Target, a PqqD family protein from Alphaproteobacteria (possibly a single domain of it): MIRWRRHPEAQATELDGEAFLVRRDRDAILHLNPTATALWRALDEPTSRDELVDVFALAYPEEPADRLTGDLDRALAALVADGMVTTDDE

Starting binder, a nanobody numbered sequentially along its chain: QVQLQESGGGLVQAGGSLRLSCAASGNISSTTAMGWYRQAPGKEREFVAGIKNKLILYADSVKGRFTISRDNAKNTVYLQMNSLKPEDTAVYYCAASARGGKDFYWGQGTQVTVSS

The site is mostly helical. It takes in target A38, R41 and A42, much of the stretch from E51 to A59, and loop residues E45, T47, Y60 and P61. The nanobody meets it with all three CDR loops and part of its framework.

All structures and shifts in binding described here are computational predictions, unconfirmed by experiment. Each mutant makes a change in the binder and is compared with the baseline, the best design up to that point.

## A33S

What happens when A33 in CDR1 gains a hydroxyl?

Result: The change is predicted to be strongly deleterious. Alanine rests against target D54, V55 and L58, whereas the serine mutant cannot be placed reliably. This spot may be too snug and nonpolar for a hydroxyl.

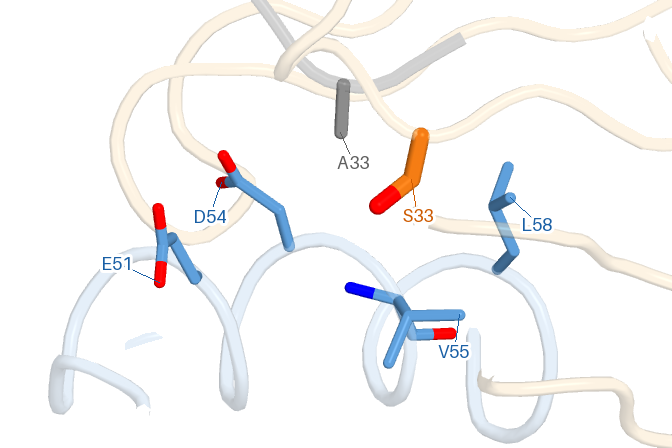
A33S near target E51, D54, V55 and L58, with the old side chain gray, the new one orange and target residues blue. Throughout, dashed lines are the polar contacts of just the one model drawn; a bond that most other predictions lack is treated as absent in the text.

## M34R

How does a positive charge fare at the next CDR1 position?

Result: The predicted effect is neutral. Methionine and arginine both merely graze target L58, so this side chain probably has little part in the interface.

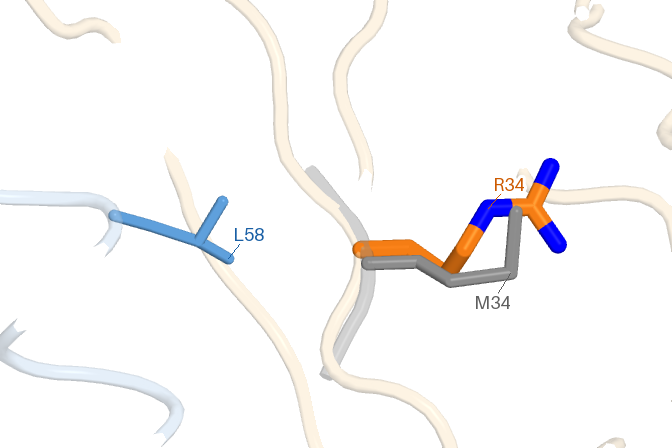
M34R beside target L58.

## F104V

What follows from replacing the ring of F104 in CDR3 with a small valine?

Result: Computed binding holds steady. Phenylalanine leans on target L58, while valine keeps no consistent contact. Binder S97 gains a hydrogen bond to the backbone of target D54, which may offset the loss.

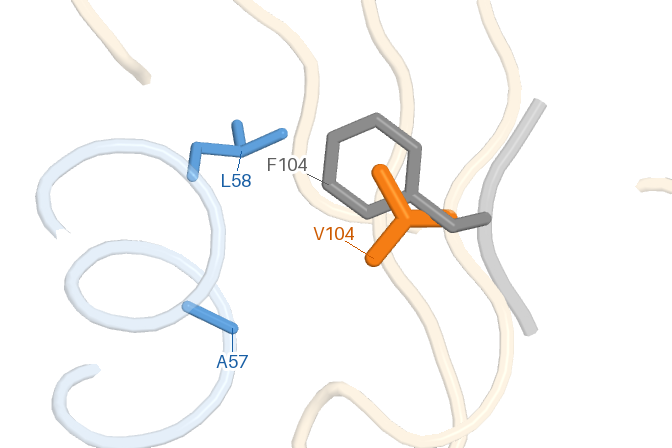
F104V with target A57 and L58.

## L55I

Does it matter where the side chain of L55 in CDR2 branches?

Result: The mutant is predicted to score below the baseline. Both isomers touch target A42, T47, E51, L52 and V55, but binder N53 stops nestling against target E51. Branching closer to the backbone may nudge the loop out of place.

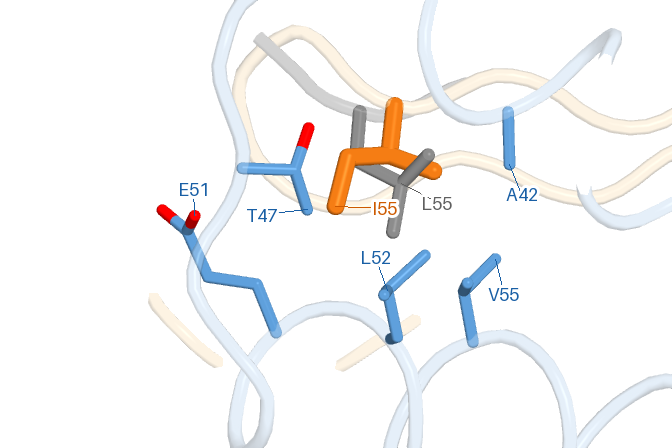
L55I among target A42, T47, E51, L52 and V55.

## A98N

What does a polar amide do in place of A98 in CDR3?

Result: The change is predicted to be neutral. Asparagine, like alanine, only skims target D54 and finds no hydrogen-bonding partner on the target.

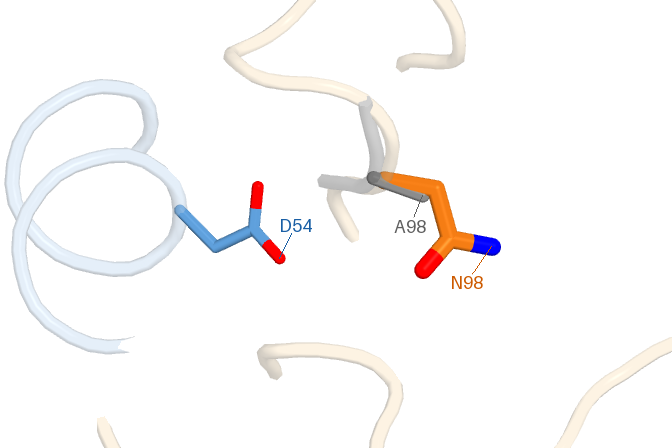
A98N beside target D54.

## L57Y

How does the interface respond to an aromatic ring at L57 in CDR2?

Result: Computed binding goes up, and L57Y enters the baseline. Leucine touches target A42, V55 and F56. Tyrosine gives up V55 but keeps the others, reaches A38 and A59, and hydrogen-bonds to target Y60. A broad ring with a polar tip seems well matched to this largely hydrophobic patch.

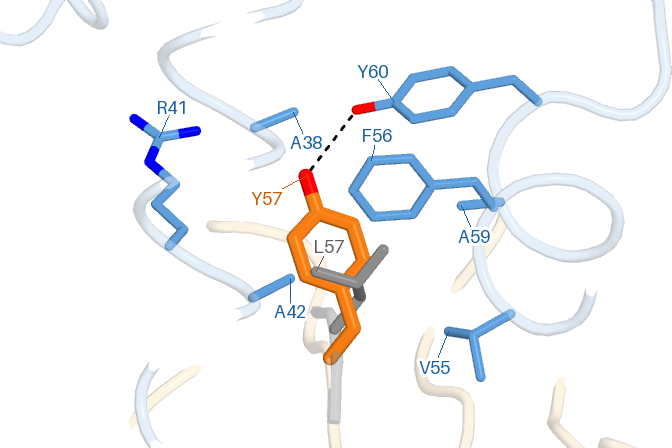
L57Y with target A38, A42, V55, F56, A59 and Y60.

## G50A

What comes of adding a methyl group at G50 in CDR2?

Result: The predicted effect is positive, so G50A is carried forward too. Glycine hardly reaches target L58, but alanine sits against it, and binder Y57 now also presses on target V55 and Y60. The methyl plausibly fills a small gap and settles the neighboring ring.

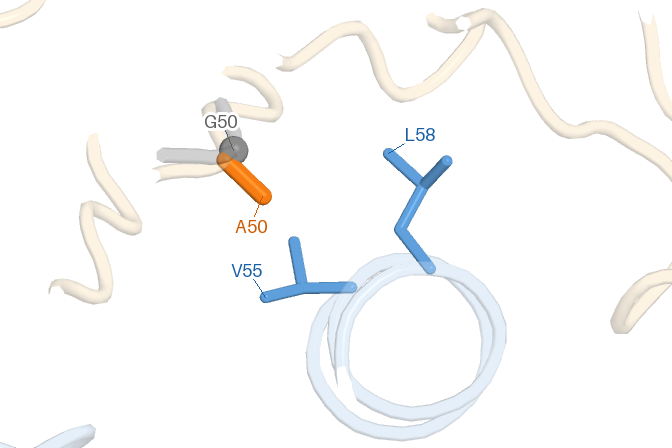
G50A near target V55 and L58.

## Y57L

With A50 in place, what if binder position 57 returns to leucine?

Result: Computed binding drops sharply. Leucine retains target A42, V55 and F56 but loses A38, A59 and Y60, including the hydrogen bond. Tyrosine therefore still matters alongside A50, though its reach and its hydroxyl cannot be credited separately.

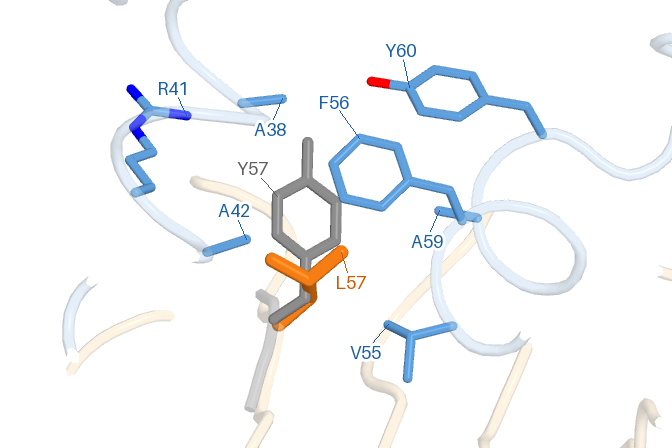
Y57L with target A38, A42, V55, F56, A59 and Y60.

## A33F

How does CDR1 position 33 respond to a large hydrophobic side chain?

Result: The predicted effect is strongly negative. In this baseline alanine lies against target D54 and V55; with phenylalanine, no dependable binding arrangement emerges. Together with A33S, this suggests a tight space that accepts neither polarity nor bulk.

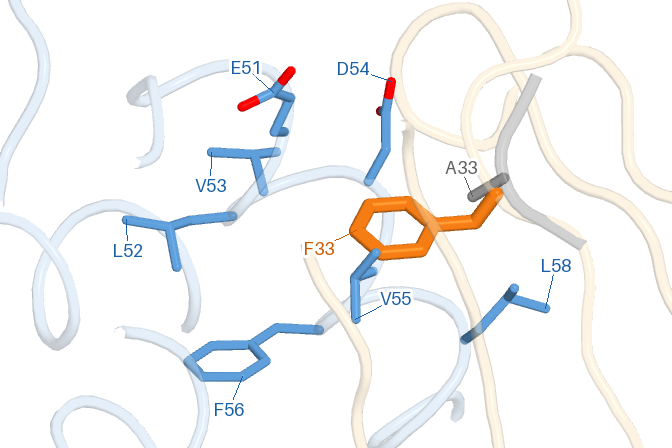
A33F laid onto the baseline's pose, near target D54, V55 and L58.

## F104I

What about isoleucine at CDR3 position 104?

Result: The mutant scores about level with the baseline in the predictions. Phenylalanine now contacts target L58 and P61, while isoleucine only brushes A57 and L58. As with valine, losing the ring costs little, so its contacts appear dispensable.

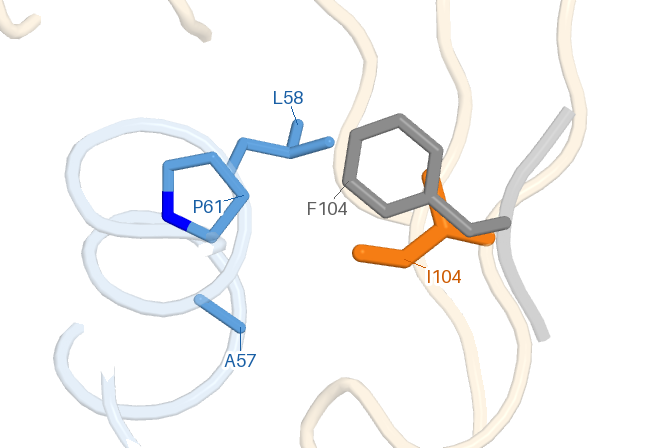
F104I with target A57, L58 and P61.

## G35R

What happens when G35 in CDR1 acquires a long, charged side chain?

Result: This is predicted to be highly deleterious. Glycine sits just within reach of target L58, and the arginine mutant yields no trustworthy complex. Arginine probably crowds that leucine and brings a charge into nonpolar surroundings.

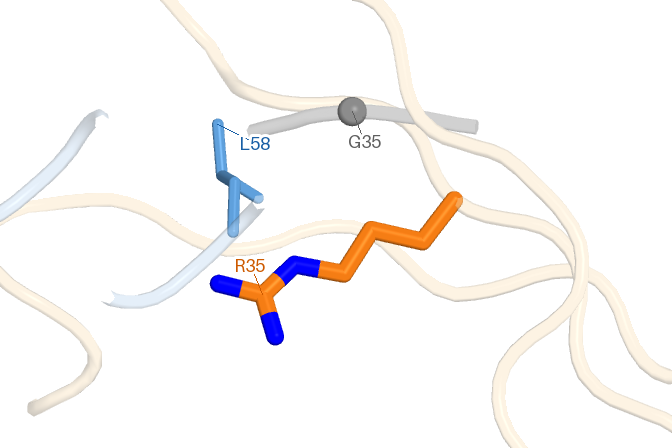
G35R beside target L58.

## K54Y

How does tyrosine compare with lysine at CDR2 position 54?

Result: Computed binding goes down steeply. Lysine lies along target E45, which tyrosine scarcely meets. No salt bridge is seen, but losing a positive charge near this glutamate may contribute; the contacts alone hardly explain so large a drop.

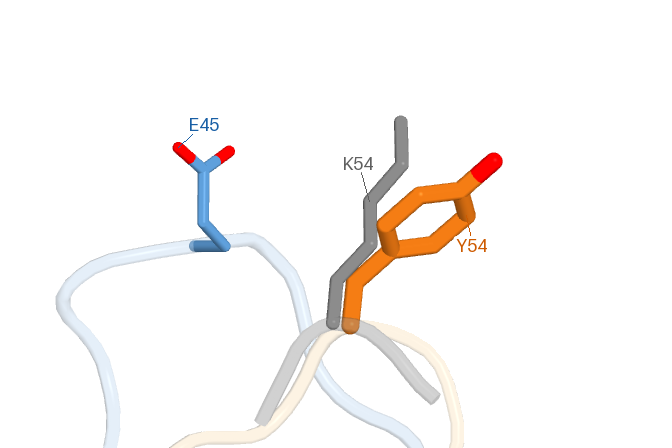
K54Y beside target E45.

## G100L

What does a leucine side chain do at G100 in CDR3?

Result: The predicted effect is neutral, and glycine stays. The backbone hydrogen bond to target D54 survives, leucine adds contact with target V53, and binder F104 picks up target A57. Extra contacts evidently do not guarantee a predicted gain.

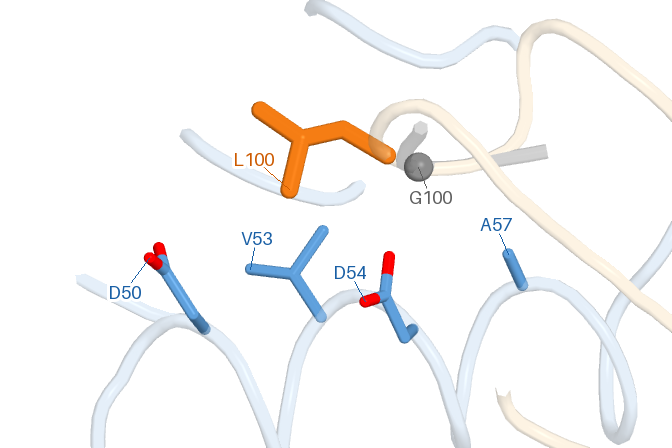
G100L with target D50, V53, D54 and A57.

## K52Y

What follows from exchanging K52 in CDR2 for tyrosine?

Result: The mutant is predicted to score far below the baseline. Lysine lies against target E51 and D54 and forms a salt bridge with D54, whereas the tyrosine mutant has no well-defined placement. Lost charge pairing, the bulk of the ring, or both could be responsible.

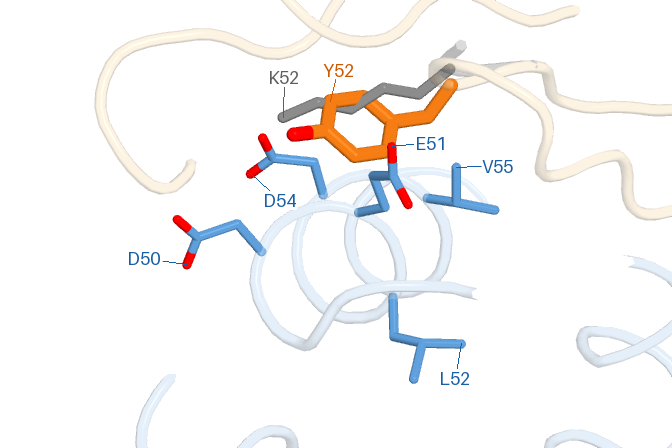
K52Y laid onto the baseline's pose, near target D50, E51 and D54.

## A95F

How does phenylalanine fare in place of A95, at the base of CDR3?

Result: The predicted effect is negative and large. Alanine makes only glancing contact with target L58, and the mutant cannot be positioned with confidence. As at binder G35, a small residue may be leaving room that the target's leucine needs.

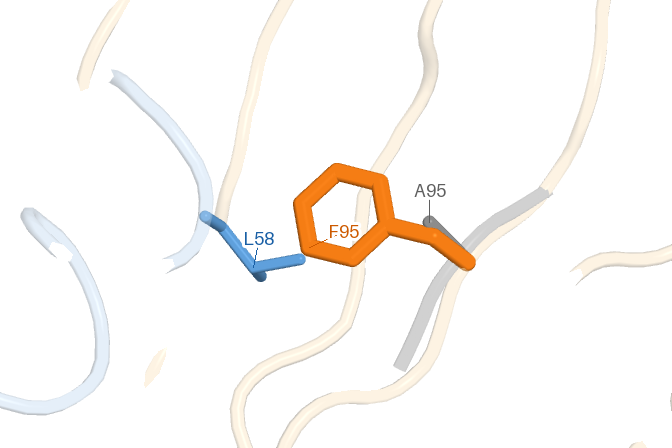
A95F laid onto the baseline's pose, beside target L58.

## Y57E

What if binder position 57 carries glutamate, which can also form hydrogen bonds?

Result: The change is predicted to be severely deleterious. Tyrosine spans target A38, A42, V55, F56, A59 and Y60 and hydrogen-bonds to Y60; glutamate gives no credible complex. A charged carboxylate is probably costly to bury on a patch that accommodates leucine and prefers tyrosine.

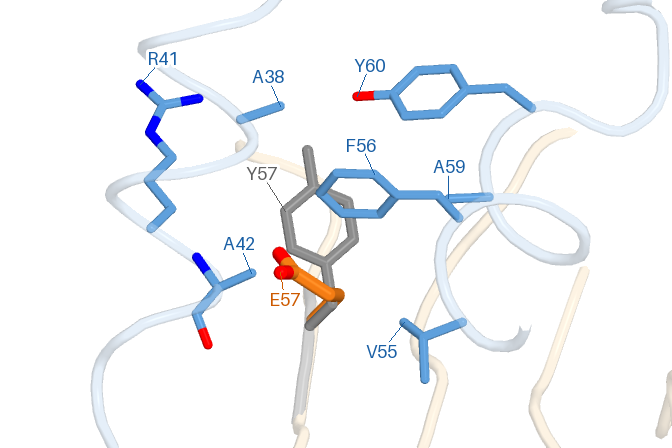
Y57E laid onto the baseline's pose, with target A38, R41, A42, V55, F56, A59 and Y60.

## S97L

What happens when S97 in CDR3 becomes larger and hydrophobic?

Result: S97L is predicted to be beneficial and joins the baseline. Serine touches only target L58, while leucine spreads across D54, A57 and L58. Binder A33 loses contact with target V55, and binder G100 loses its backbone hydrogen bond to target D54. Broader coverage of the helix apparently outweighs both losses.

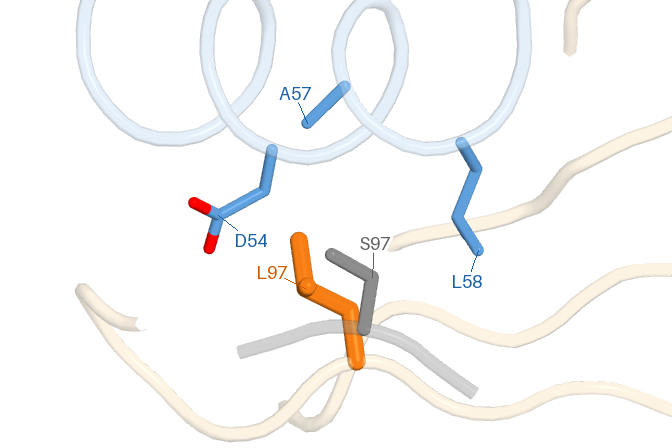
S97L with target D54, A57 and L58.

## The final design

The best design is G50A+L57Y+S97L: QVQLQESGGGLVQAGGSLRLSCAASGNISSTTAMGWYRQAPGKEREFVAAIKNKLIYYADSVKGRFTISRDNAKNTVYLQMNSLKPEDTAVYYCAALARGGKDFYWGQGTQVTVSS

It is predicted to bind far better than the starting nanobody, and its interface is modelled with confidence.

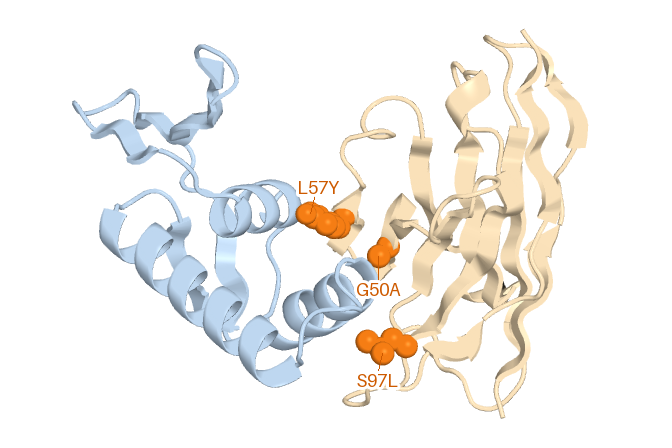
The final complex, with the target pale blue, the binder pale orange and the side chains that differ from the start as orange spheres.

## What this target wants

The predictions favor a close hydrophobic fit around target L58. Binder F47, A50 and L97 surround it, and framework Y37 hydrogen-bonds to its backbone. Added bulk is selective here: alanine at binder position 50 and leucine at 97 are favored, but A33, G35 and A95 are best left small. Even serine is disfavored at 33.

On the neighboring patch, from target A38 and A42 across to F56 and Y60, the predictions favor tyrosine at binder position 57 over leucine or glutamate. Binder position 55 prefers leucine to isoleucine.

The target's acidic E45, E51 and D54 are met by binder K54, N53 and K52, and neither lysine should give way to tyrosine. Framework D60 forms a salt bridge with target R41, though no mutant tests its worth.

Binder positions 34, 98, 100 and 104 tolerate the changes tried without a predicted gain. Overall, the predictions favor filling gaps along the target's helices, keeping the CDR2 lysines, and avoiding bulk or charge where the fit is already tight.